# Single changes in a nanobody against a DUF6881 protein

The target is a DUF6881 domain-containing protein from Micrococcales; the sequence used may be just one domain of it.

Target sequence: MISYLKVVWHHEFDDEPVFLFSEIEDGWEIRKVEKFRDGRSQYAGPEGSTGDTMLSETPMPSPAEIAEDPQFTLETIDTEDFDLEWRGAGGG

Starting nanobody: QVQLVETGGGLVQAGGSLRLSCVASGGTFSELNFGWFRQAPGKERDFVAGISRRNGKTYYQDSVKGRFTISRDNAKNTVYLQMNSLKPEDTAVYYCKALIRYLGGSPLPYSVWGRGTLVTVSS

Co-folded model of the target and the binder:
Amino acid sequence: MISYLKVVWHHEFDDEPVFLFSEIEDGWEIRKVEKFRDGRSQYAGPEGSTGDTMLSETPMPSPAEIAEDPQFTLETIDTEDFDLEWRGAGGG
Amino acid sequence: QVQLVETGGGLVQAGGSLRLSCVASGGTFSELNFGWFRQAPGKERDFVAGISRRNGKTYYQDSVKGRFTISRDNAKNTVYLQMNSLKPEDTAVYYCKALIRYLGGSPLPYSVWGRGTLVTVSS
């Protein structure tokens, strides 16, 4: 089962990402895009990563678990939404 | 795990000054972003000031600009909030917050809060 998630990370810093996009296969993150307030993006995936972005080394929490923390707002997104961000970050 | 302890709160007259300290332990201090937040009775917790891990860039809520200064001392693992020209409206519990990315390979960033320190500004 592959799913896609967009997490909005609420904070006041312009040098940390504000959008975290995940492609999740069987509970494991297999691709990630981080997007900053100024629109630049970084990625991590099977063929490499940019910046300090890295894939989760543990299973992804459920959407319900993520939503319990008020610093996050989440959206379920589809494949086309994720691939747009992935290509925009340079992930091919 | 990162732990934060605030000190320096107390009772002060309007126009006075206080300096809050937040001592961090259990992590790599230079890799943490820090913020001060405050919560007045019956209100939500509001951002006051922040300091970036990267270049020390500072951020301030408009209502405190020019009066409050956030700083960090990496040698002492301490973040400060110098509060000058205090007003009764500044009365609140002040909390230190640290933002942490990818600790232990985690799937999401997370934040840690201190216990808070009460500041009361009397008119």

Residues are numbered sequentially along each chain, without an antibody numbering scheme. The site includes an acidic target loop, E12 to E16, with F13 in its midst, and a largely hydrophobic patch formed by W9, L20, M60, P61, I66 and F72. The nanobody meets the loop mainly with CDR2 and the patch with CDR3.

All structures and binding effects here are computed predictions, with no experimental measurements behind them. Each mutant is made from the current lead, initially the starting nanobody, and compared with it.

## 1. S52I

Binder S52, in CDR2, rests against target F13 and hydrogen-bonds to D15. Isoleucine is predicted to be strongly deleterious and is not kept. The mutant cannot be placed reliably on the target. Probably the branched side chain is too bulky here, and it has no hydroxyl to offer D15.

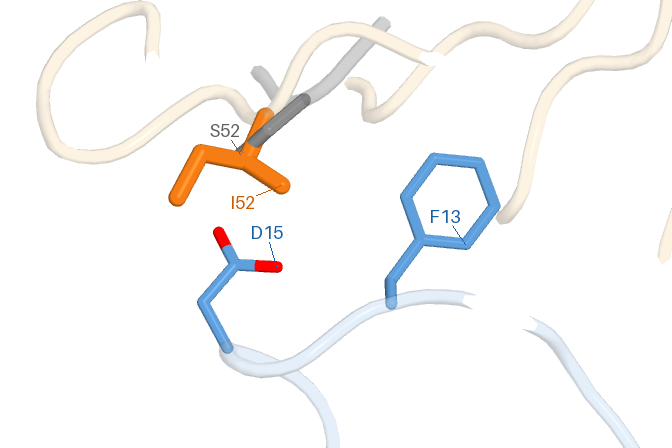
S52I beside target F13 and D15, with the old side chain in gray, the new one in orange and target residues in blue. In every panel, a dashed line is a polar contact in that particular model; some don't hold up in repeat predictions, and the text doesn't count them.

## 2. P109I

Binder P109, in CDR3, sits against target W9, L20 and F72. With isoleucine the modelled interaction gets weaker, so proline stays. Of those three partners I109 retains only W9, though its backbone hydrogen-bonds to Q71. Binder Y102 also loses target E34 and M54, suggesting that the proline ring both fills the patch and shapes CDR3.

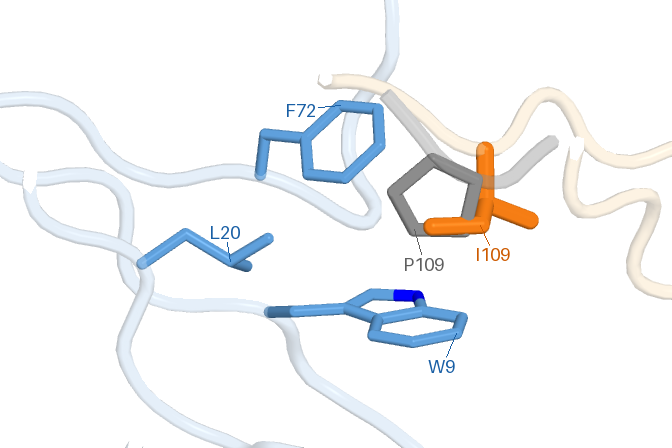
P109I with target W9, L20 and F72.

## 3. S106V

Binder S106, in CDR3, only grazes target S56. Valine is predicted to be neutral, and the current lead is unchanged. V106 is just as peripheral, so its added hydrophobic surface probably has little to cover. Binder L108 loses contact with target V7 at no evident cost.

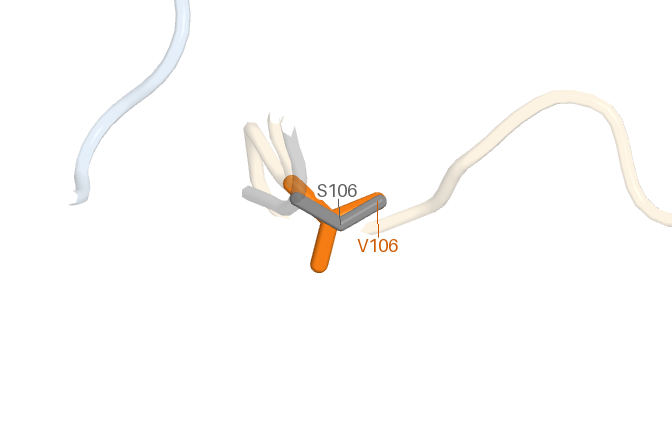
S106V, with no target residue near enough to draw.

## 4. S52R

This change replaces the binder serine that touches target F13 and hydrogen-bonds to D15. Arginine is predicted to weaken binding and is dropped. No dependable binding arrangement emerges. A positive charge might seem suited to the acidic loop, but such a long side chain probably does not fit here.

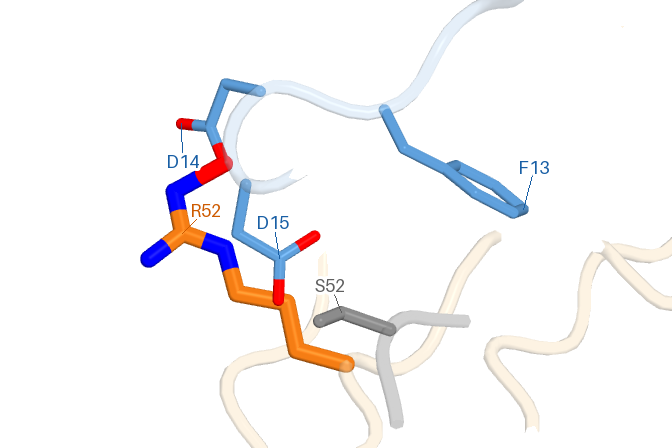
S52R with target F13, D14 and D15.

## 5. R53P

Binder R53, in CDR2, forms salt bridges with target E16 and D52. Proline leaves predicted affinity about the same and is not adopted. P53 merely brushes D15, and binder L108 loses target V7. However, binder N33 gains a hydrogen bond to D15, and framework F37 reaches target E12. These gains may offset the salt bridges, or the bridges may contribute little.

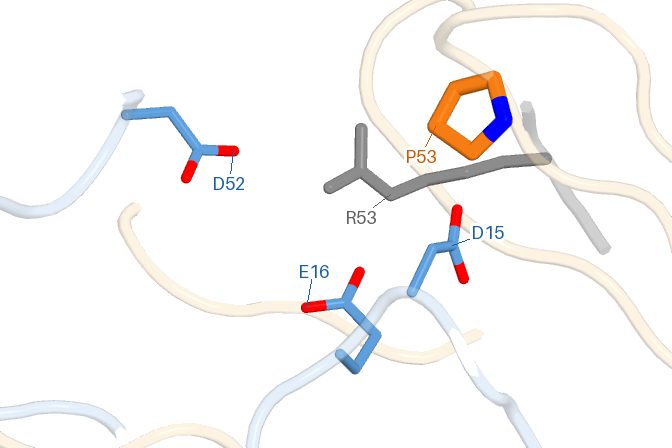
R53P with target D15, E16 and D52.

## 6. S106D

Binder S106 has only its marginal contact with target S56. Aspartate is predicted to be beneficial, and this mutant becomes the current lead. D106 lightly touches S56 and T58, while binder Y102 gains a hydrogen bond to the backbone of target M54. The benefit may therefore be indirect, through a better-seated CDR3.

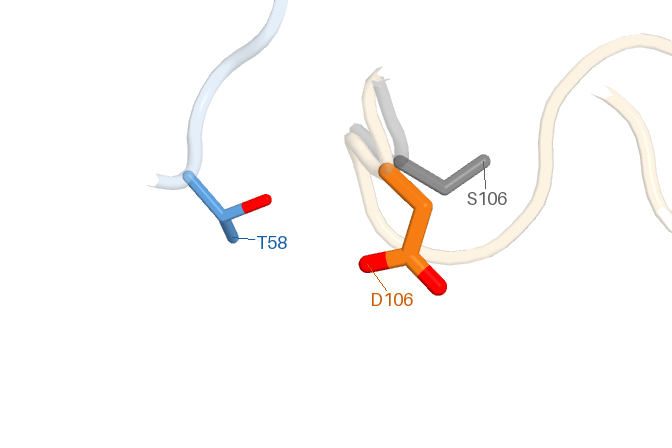
S106D with target T58.

## 7. N33S

Binder N33, in CDR1, contacts target F13 and E16 and hydrogen-bonds to the latter. Serine is computed to be unfavorable, so asparagine stays. S33 still touches F13 but seems too short to reach E16. Binder Y102 also loses its packing and hydrogen bond with target M54.

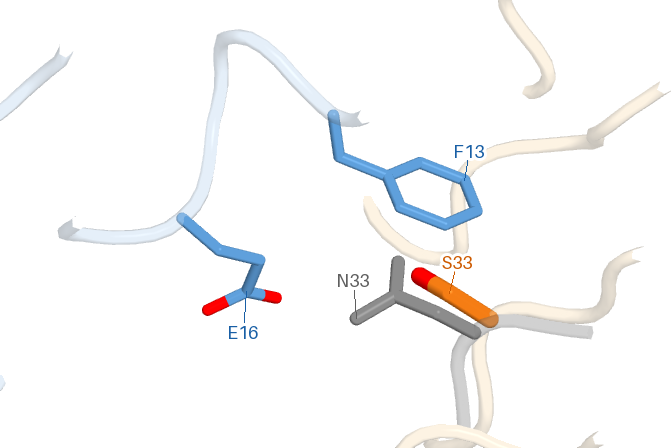
N33S with target F13 and E16.

## 8. L99I

Binder L99, in CDR3, lies against target W9, H11 and F13. Predicted affinity is lower with isoleucine, and leucine is retained. I99 keeps W9 and F13 but loses H11. As the two side chains are isomers, shape is the likely cause: branching nearer the backbone may fit this spot less well.

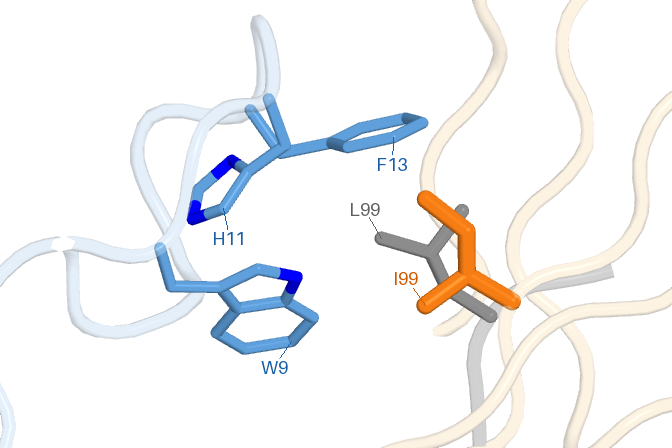
L99I with target W9, H11 and F13.

## 9. G105R

Binder G105, in CDR3, makes a backbone-to-backbone hydrogen bond with target E57. Arginine is predicted to be deleterious and is set aside. The backbone of R105 bonds to T58 instead. Binder Y102 loses its hydrogen bonds to target E34 and M54, and binder N33 its packing against E16. Glycine may permit a loop conformation that arginine disturbs.

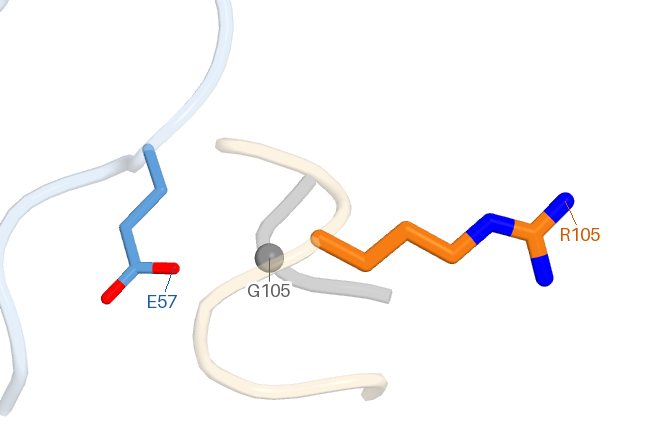
G105R with target E57.

## 10. Y59R

Binder Y59, in CDR2, covers target F13 and D14 and hydrogen-bonds to both the backbone and side chain of D14. The modelled interaction gets weaker with arginine, so tyrosine remains. R59 bonds to the backbone of target E12 but lies near the like-charged target R37. Elsewhere, binder R101 loses W9, and Y102 its bond to M54. Lost aromatic packing and charge repulsion probably both contribute.

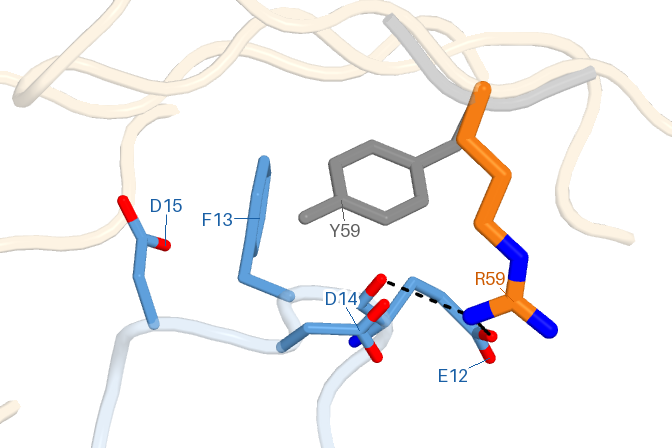
Y59R with target E12, F13, D14 and D15.

## 11. G50W

Binder G50, in CDR2, makes only faint contact with target F13. Tryptophan is computed to be highly unfavorable and is discarded. W50 reaches target E12, F13 and D15, but binder Y59 loses its packing against F13. The large ring likely intrudes on space that the target loop needs.

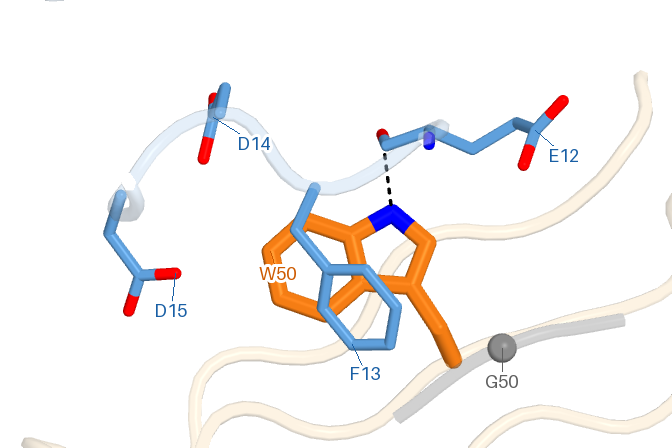
G50W with target E12, F13, D14 and D15.

## 12. S52F

In the current lead, binder S52 hydrogen-bonds to target D15. Phenylalanine is predicted to weaken binding greatly, and serine stays. The placement of the mutant is uncertain. As with isoleucine and arginine, excess bulk and the missing hydroxyl are plausible causes.

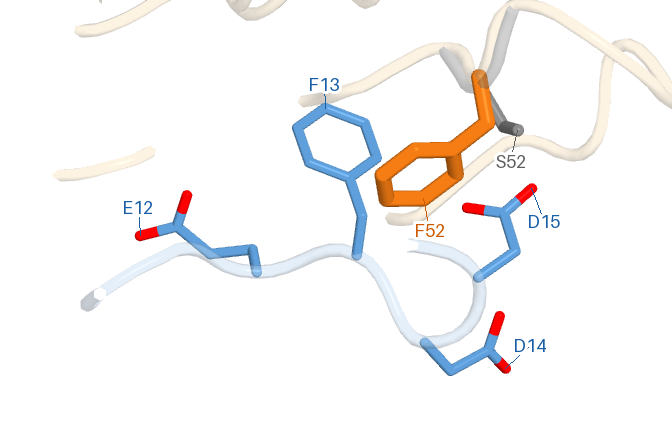
S52F laid onto the earlier design's pose, with target E12, F13, D14 and D15.

## 13. S52P

Here proline replaces binder S52, the hydrogen-bond partner of target D15. Predicted affinity is lower, and the change is not kept. P52 touches F13 but cannot donate a hydrogen bond. Binder R54 loses its packing and backbone bond with D15, and Y59 its packing against D14. Compactness alone seems insufficient, pointing to a role for the hydroxyl or for the backbone shape that serine allows.

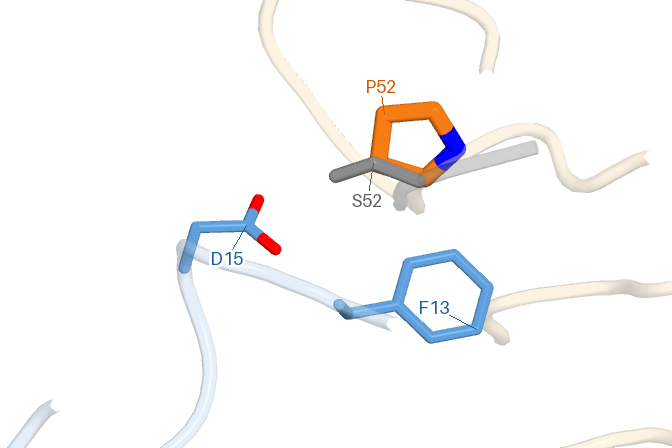
S52P with target F13 and D15.

## 14. D106F

Binder D106 skims target S56 and T58. Phenylalanine is predicted to be deleterious, so aspartate is retained. F106 touches the same residues just as lightly, but binder Y102 loses its hydrogen bond to the target M54 backbone. That bond appeared with aspartate and not with valine, which supports an indirect role for this position.

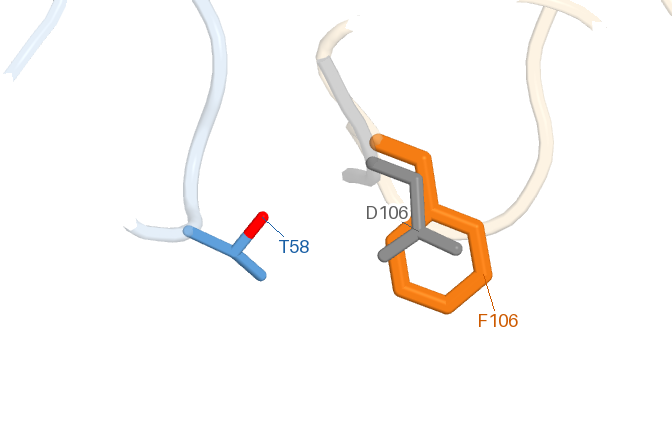
D106F with target T58.

## 15. N55D

Binder N55, in CDR2, sits at the fringe of target D15. Aspartate is predicted to strengthen binding and joins S106D in the current lead. The local contacts do not explain this: D55 lies near the like-charged D15, binder R54 loses its bond to the D15 backbone, and N33 its packing against E16. Farther away, binder R101 gains target L20 and L108 gains P61, so better CDR3 packing may be responsible.

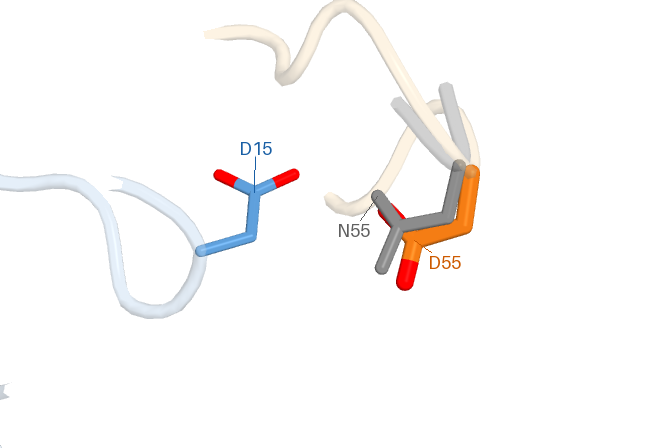
N55D with target D15.

## 16. P109Q

Binder P109 still nestles against target W9, L20 and F72. With glutamine the modelled interaction gets much weaker, and proline stays. The nanobody shifts on the target, and Q109 has no consistent contact. Binder L99 gains H11 and R101 leaves the like-charged K32, but R101 also loses L20, and Y102 its bond to E34. Like isoleucine, glutamine lacks the ring that seems to anchor CDR3, and its polar amide probably suits the patch even less.

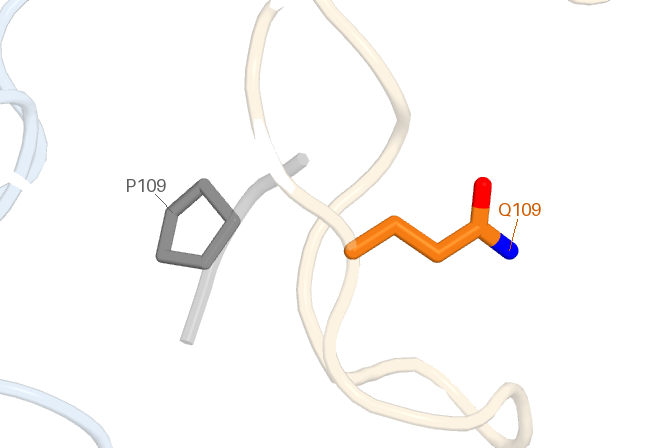
P109Q, with the old binder laid onto the new pose and no target residue near enough to draw.

## 17. R54K

Binder R54, in CDR2, forms a salt bridge with target D52. Lysine is computed to be unfavorable and is not carried forward. K54 keeps the bridge, and even adds packing against D15 and a hydrogen bond to its backbone. Binder R101 loses target L20, which may matter, but the contacts give no clear explanation.

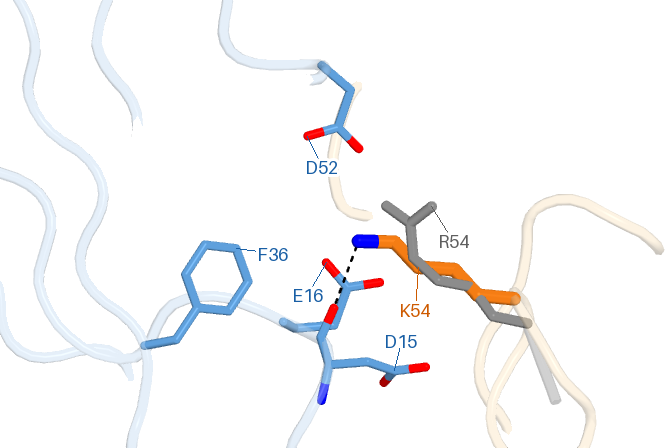
R54K with target D15, E16, F36 and D52.

## The resulting design

The best design overall is N55D/S106D. Its predicted binding is far better than that of the starting nanobody, and its interface is modelled with confidence.

Final sequence: QVQLVETGGGLVQAGGSLRLSCVASGGTFSELNFGWFRQAPGKERDFVAGISRRDGKTYYQDSVKGRFTISRDNAKNTVYLQMNSLKPEDTAVYYCKALIRYLGGDPLPYSVWGRGTLVTVSS

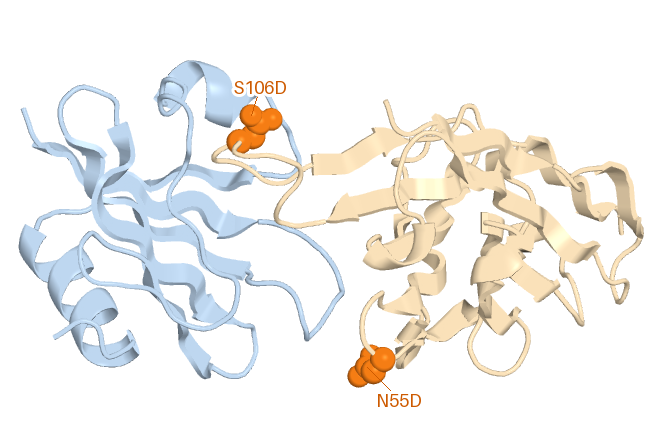
The whole final complex, with the target in pale blue, the binder in pale orange and the side chains changed from the start as orange spheres.

## What this target wants from a binder

On the hydrophobic side, the predictions favor closely fitted nonpolar residues in CDR3: proline at binder 109 against target W9, L20 and F72, and leucine at 99 against W9 and F13. Glycine is favored over arginine at 105, where the backbone pairs with target E57. Binder R101, Y102, P107 and L108 also contact the target extensively, though none was changed directly. Several mutants with weaker predicted binding lose the Y102 hydrogen bonds to target E34 or M54.

Around the acidic loop, the predictions favor small residues and well-placed hydrogen bonds: glycine at binder 50, serine at 52 for target D15, asparagine at 33 for E16, and tyrosine at 59 over F13 and D14. Arginine is preferred to lysine at 54, facing target D52, while the salt bridges of R53 appear replaceable. Aspartate is favored at the peripheral positions 55 and 106, probably for indirect reasons.

The predictions argue against bulk at 50 or 52, against replacing P109, and against adding arginine at 52, 59 or 105 simply because the target is acidic. Fit appears to matter more here than overall charge, and extra contacts at one residue can come at the expense of others.